Designing a minibinder against FlgN

The target is FlgN from Bacillaceae, a protein associated with building the bacterial flagellum. The site lies mostly along its helices, where hydrophobic side chains sit among charged and polar ones. The binder is a helical miniprotein of 76 residues.

Target sequence: MEALKKLKQTMETMVDAHTRLLDLAKKKRTILVEGNNKELQSLIYRESSCADEIQKLEQERKRYVQEYLLHKGFSGHSFTLEELMKIQDDPTSKTSILFIAKQLRVLIQEITNLNENNQQLIETSLSYLQYSIGMHVRKEPAIGYGPKAGNRFANLLDAKI

Starting binder sequence: MEELIKLLKKAVAAVEAENDEEYKKAYEDFVEEYEELKEEIEDDDDFDKPIFLIFNGFYVNSLIIHLLILIQRKLQ

All structures and binding effects described here are computed predictions, not measurements. Each step makes substitutions in the best binder so far, called the incumbent, and is compared with it.

At the start, the binder meets the target mainly through helix 3. Near the beginning of that helix, F47 and I54 touch target I108. Farther along, I64, I65 and L68 cover a patch that includes target I122 and L126. In the preceding loop, binder D46 forms a salt bridge with target R105.

Step 1 makes F47L, F55L and V60F, and computed binding goes up sharply. Binder F47 reached target M11, A101 and I108, whereas the smaller leucine keeps only the contacts with target R61, L104 and R105. Binder L55 retains target A51 and adds target I54 and Q55. Position 60, previously without a steady partner, now grazes target Q119. The binder adopts a different pose, so the leucines may let the helix seat better, though no substitution is tested alone. This design becomes the incumbent.

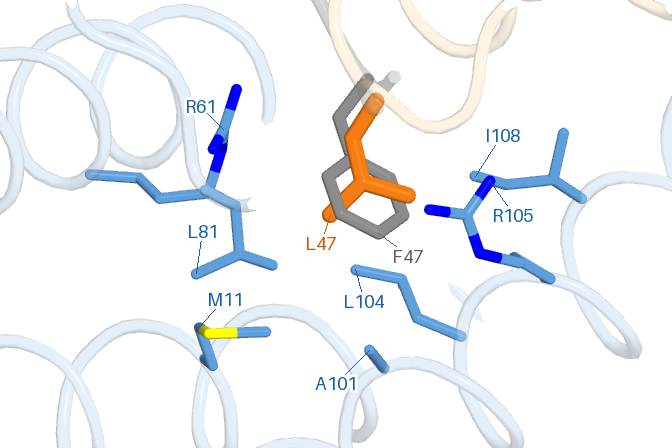
F47L, with the old side chain in gray, the new one in orange and target residues including R61, L104 and R105 in blue. Dashes in these pictures mark polar contacts in a single prediction; only those that persist from model to model count as bonds in the text.

Step 2 tries I51T and Y59D, and the design ranks lower. Binder I51 lay against target E58 and I108, but threonine keeps only E58, plausibly because it offers less nonpolar surface. At position 59, tyrosine touched target K160 and aspartate finds no steady partner. The pose shifts, and binder helix 1 loses contacts with G150, F153 and L157 in the target's tail.

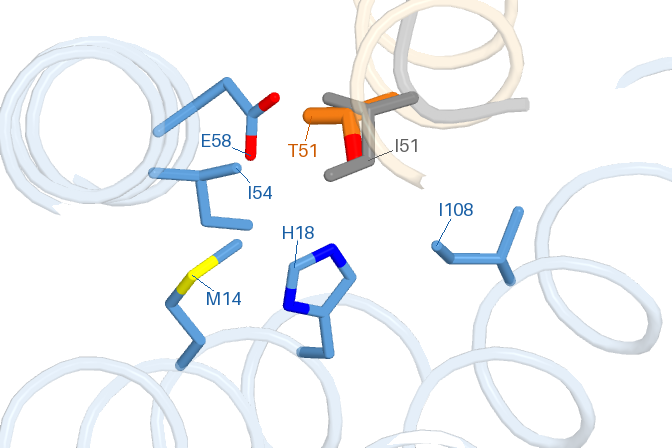
I51T, shown with target I54, E58 and I108.

With E18W, Y27A and N61D, step 3 gives a poorer predicted binder. Binder positions 18 and 27 lose their contacts with target G144 and E123, respectively. Binder D61 still sits against target Q119 and I122, but the hydrogen bond from N61 to the backbone of target N115 is gone. Asparagine can donate a hydrogen bond to a backbone carbonyl and charged aspartate cannot, which may account for part of the loss.

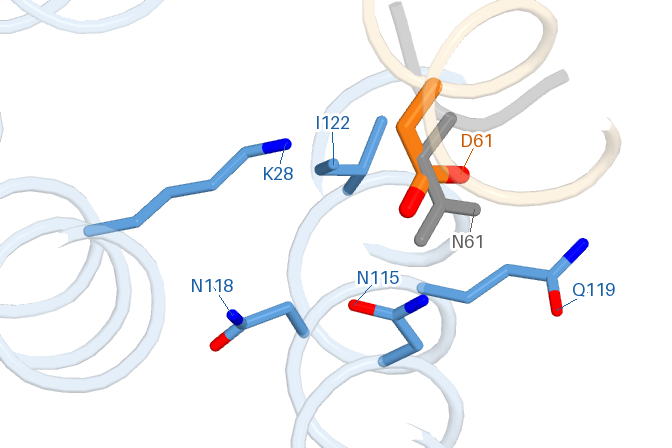
N61D, shown with target N115, Q119 and I122.

Step 4 introduces V31L, D45W and Y59P, and computed binding goes down steeply. Before, binder V31 brushed target Q119, D45 made a backbone hydrogen bond with target R105, and Y59 touched target K160. The new complex cannot be modelled with confidence, so there are no new contacts to interpret. Proline is a reasonable suspect, since it lacks the amide hydrogen needed in the middle of a helix.

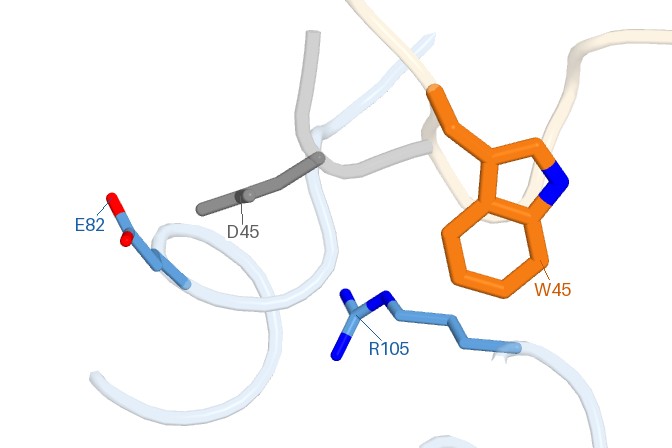
D45W, shown with target E82 and R105.

In step 5, E18T and Y59Q produce a design that ranks far lower. Binder position 18 lets go of target G144, position 59 lets go of target K160, and neither gains a lasting partner. The pose moves and helix 1 again parts from the target's tail, while binder D48 gains a salt bridge with target K62. These contacts do not readily explain so large a drop.

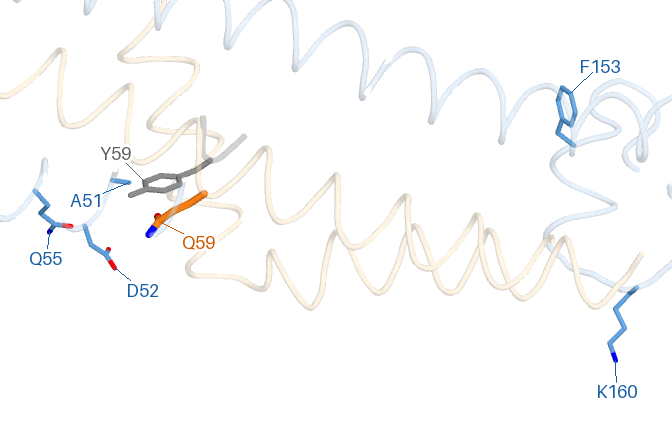
Y59Q, shown with target A51, D52, Q55 and K160.

Step 6 combines V12A, Y27F and V31I, and computed binding goes down. Binder V12 rested on target F153 and A154, Y27 on target E123, and V31 lightly on target Q119. None of the replacements holds a steady contact in the shifted pose. Phenylalanine keeps the ring at position 27 but lacks the hydroxyl, which may matter beside such a polar stretch of the target.

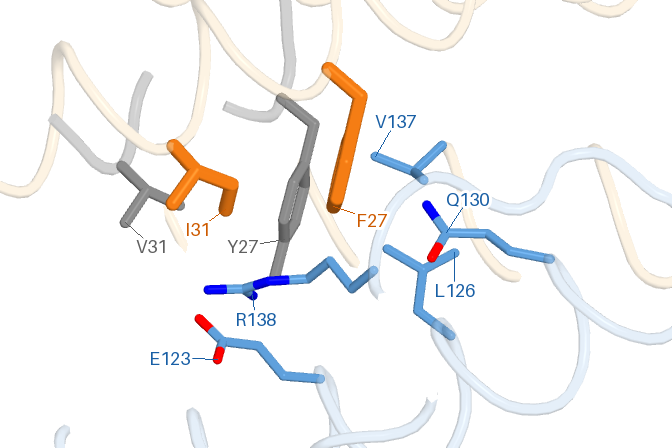
Y27F and V31I, with the old binder laid onto the new pose, shown with target E123, L126 and Q130.

Y59M and S62M, in step 7, make a poorer predicted binder. Methionine at binder position 59 loses target K160 and gains nothing steady. At position 62, serine touched target F153, while the longer methionine lies against target I44. That pairing is chemically sensible, but any benefit cannot be separated from the removal of the tyrosine and the shift in pose.

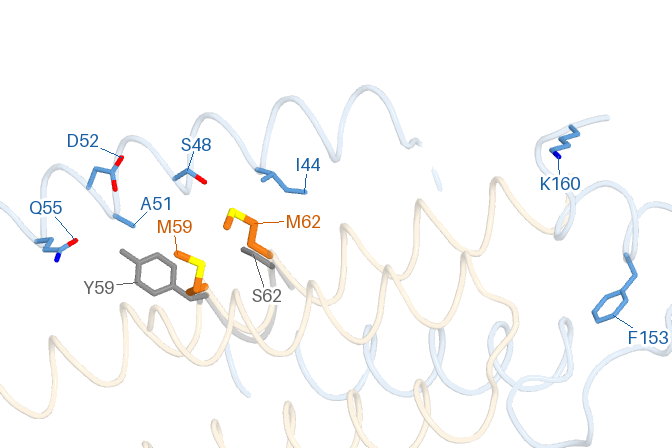
Y59M and S62M, shown with target I44, F153 and K160.

Step 8 makes I54E and L63Q, and the result ranks much lower. Binder I54 was nestled against target I108, I111 and T112, with a backbone hydrogen bond to target N115. Glutamate keeps none of this, probably because burying a charge among hydrophobic side chains means giving up water with nothing in return. Binder position 63 exchanges target F153 for L157, and Y34 loses its hydrogen bond to target E116 as the pose moves.

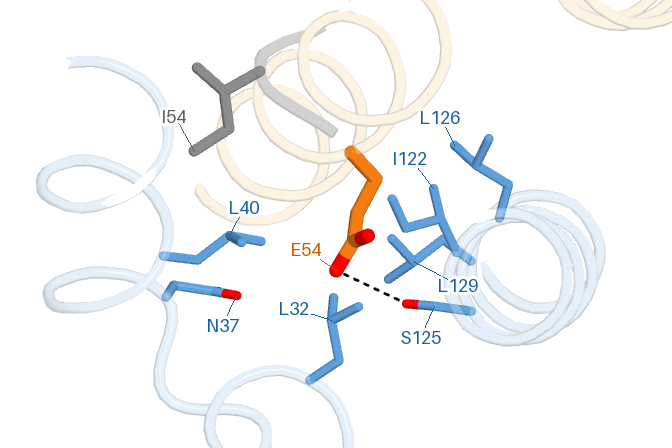
I54E, with the old binder laid onto the new pose, shown with target L40, I122, L126 and L129.

Computed binding also goes down a long way in step 9, with D45F and D46N. Binder F45 escapes the like-charge encounter between D45 and target E82, and packs against target E82 and L98. However, neutral N46 loses the salt bridge with target R61 and the contact with target T80, making only a backbone hydrogen bond to target R105. Near these arginines, the loop's negative charge may be worth more than added packing.

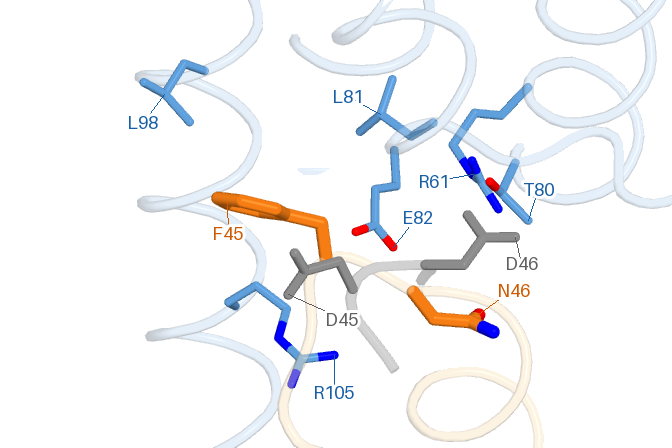
D45F and D46N, shown with target R61, E82, L98 and R105.

Step 10 tests E18V and Y59R, which rank below the incumbent. Binder position 18 loses target G144. Arginine at position 59 trades target K160 for a salt bridge with target D52 and a hydrogen bond to target Q55. The pose shifts, though, and binder Y23, Y27 and Y34 on helix 2 lose their contacts with target L126, E123 and E116. An attractive local pairing can come with losses elsewhere.

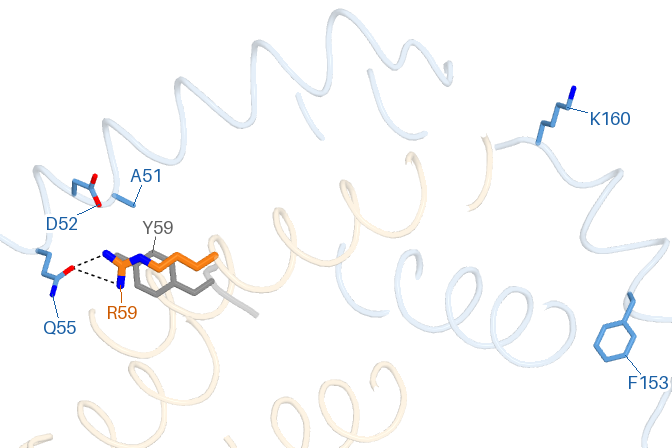
Y59R, shown with target D52, Q55 and K160.

Step 11 brings V12H and L67E, and the design is a poorer predicted binder. Binder H12 loses valine's contacts with target F153 and A154. Binder E67 still touches target L126, as leucine did, and adds a salt bridge with target R138. A carboxylate beside a leucine may be an unfavorable trade, although the change at position 12 could equally be responsible.

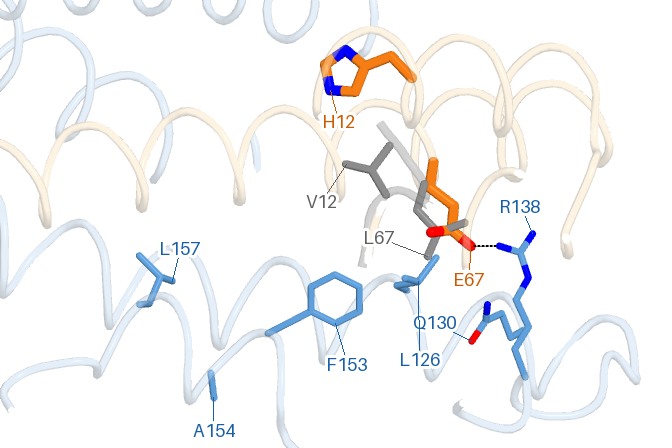
L67E and V12H, shown with target L126, R138, F153 and A154.

After Y59V and F60L in step 12, computed binding goes down. Binder position 59 loses target K160 and position 60 loses its light contact with target Q119, while N61 picks up a hydrogen bond to target K28. Valine's low helix propensity may contribute, but helix-friendly methionine also appears in a lower-ranked design. Every replacement of Y59 so far accompanies a decline, which suggests the tyrosine is useful, though it is never changed alone.

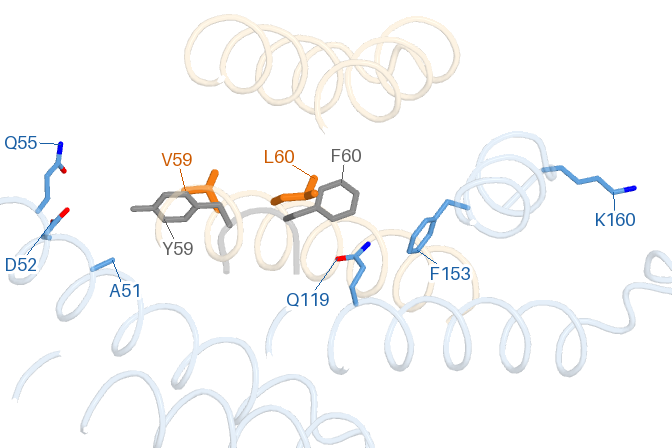
Y59V and F60L, shown with target A51, Q119 and K160.

Step 13 makes D48E and I54M, and the design ranks higher. Binder D48 only skimmed target E58, R61 and K62, whereas glutamate, one carbon longer, forms a salt bridge with K62. Binder M54 keeps target I108 and I111, gives up target T112 and the backbone bond to target N115, and reaches target H18 and I54. Unlike the glutamate tried at position 54, methionine is nonpolar, and its flexibility plausibly helps it fill this pocket. Either substitution could explain the gain, and both pass into the new incumbent.

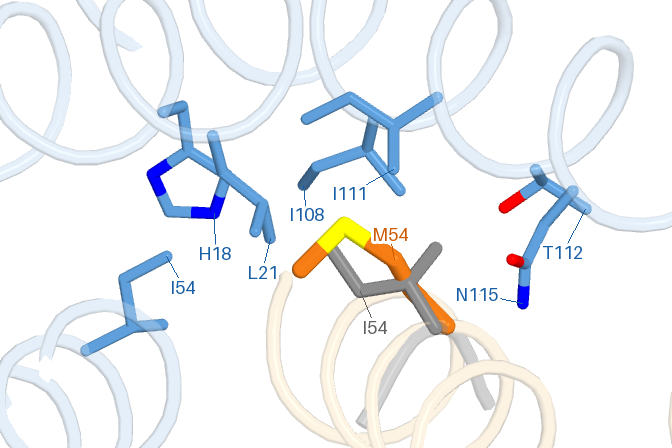
I54M, shown with target H18, I54, I108 and I111.

D46E and I69K follow in step 14, giving a much poorer predicted binder. Binder E46 leaves target R61 and T80 for a salt bridge with target R105, and it also comes against the like charge of target E82. Together with the asparagine result, this hints that both charge and length matter here. Binder I69 packed against target N37 and Q41, which lysine only brushes. The helix 2 tyrosines lose their contacts as the pose shifts.

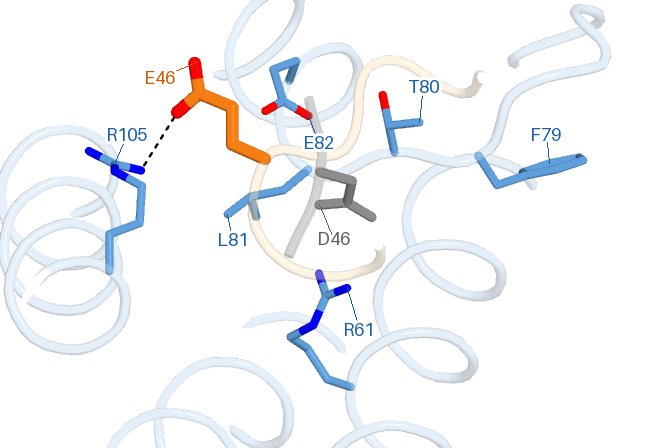
D46E, shown with target R61, T80, E82 and R105.

In step 15, N61H and K74W send computed binding down. Binder H61 forms hydrogen bonds with target K28 and Q119 but loses those that asparagine made with target N115. Binder K74 scarcely reached target G144, while tryptophan spreads over target H136, Y145, F153 and their neighbors. The larger side chains may move the binder out of position, since helix 2 again loses its tyrosine contacts. As with aspartate, replacing N61 removes the bond to the target backbone.

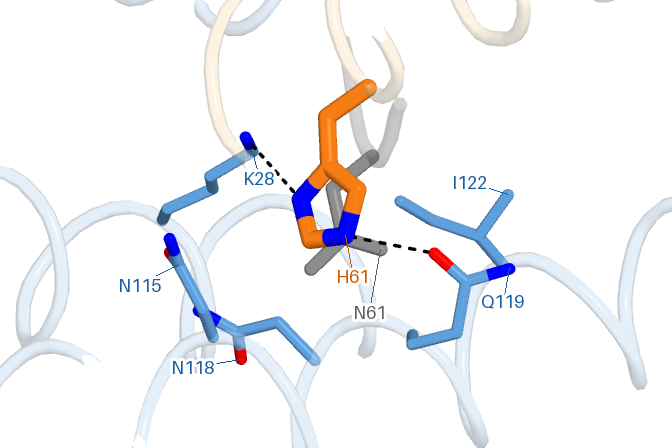
N61H, shown with target K28, N115, Q119 and I122.

Step 16 makes S62K and L67Y, and this is a better predicted binder. Binder S62 had only glancing contact with target I44 and F153. Lysine lays its carbon chain against target I44 and forms a hydrogen bond with target S48, a bond not seen with methionine. Binder Y67 keeps target L126, without the charge that glutamate brought, and drops target Y145. Binder M54 also gains a backbone hydrogen bond to target N115. The individual contributions are unresolved, and this design becomes the incumbent.

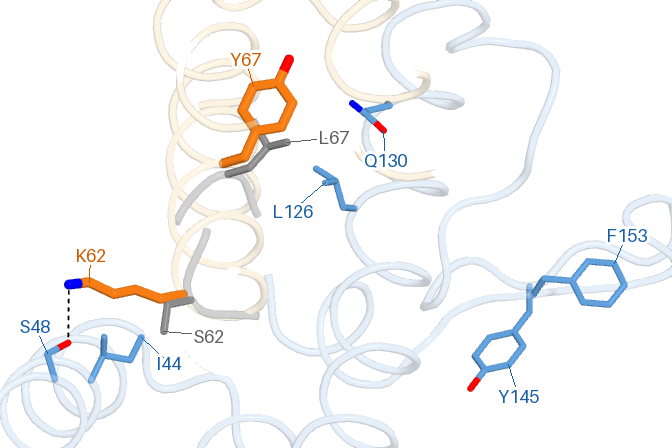
S62K and L67Y, shown with target I44, S48, L126 and Y145.

The best design overall is that of step 16, which carries F47L, D48E, I54M, F55L, V60F, S62K and L67Y. It ranks far above the starting binder, and its interface is predicted with confidence.

Final binder sequence: MEELIKLLKKAVAAVEAENDEEYKKAYEDFVEEYEELKEEIEDDDDLEKPIFLMLNGFYFNKLIIHYLILIQRKLQ

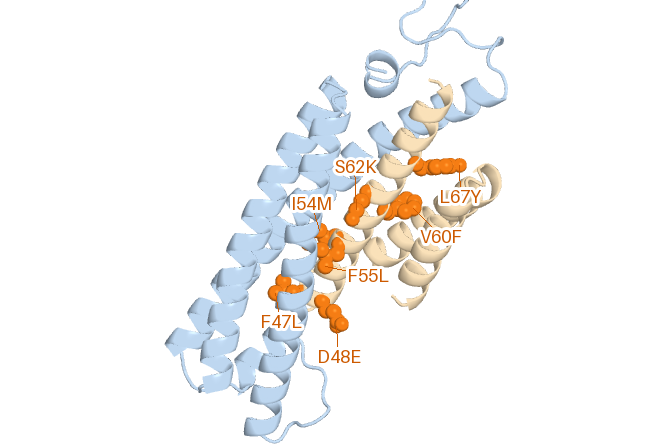
The final complex, with the target in pale blue, the binder in pale orange and side chains that differ from the start as orange spheres.

For this target, the predictions favor a long helix with a mostly hydrophobic face. Binder L47 meets target L104, I51 and M54 cover the region around target I108, and L55 and F58 lie over target A51. Farther along, binder I64, I65, Y67, L68, I69 and I71 cover the surface around target L40, I44, I122, L126 and L129.

The favored polar residues have specific partners. Binder D46 pairs with target R61, E48 with target K62, N61 with the backbone of target N115, and K62 with target S48. In the final model, binder Y59 packs on target A51 and bonds to target D52, while Y23, Y27 and Y34 form hydrogen bonds with target E123, Q119 and E116. Contacts with the target's tail come and go and are absent from the final interface, so they look less dependable.

The predictions argue against charge at binder positions 54 and 69, proline within helix 3, bulky aromatics at position 45, and replacing D46, Y59 or N61, with the caution that each was tried alongside other substitutions. They favor new contacts that leave the existing ones on helices 2 and 3 largely in place.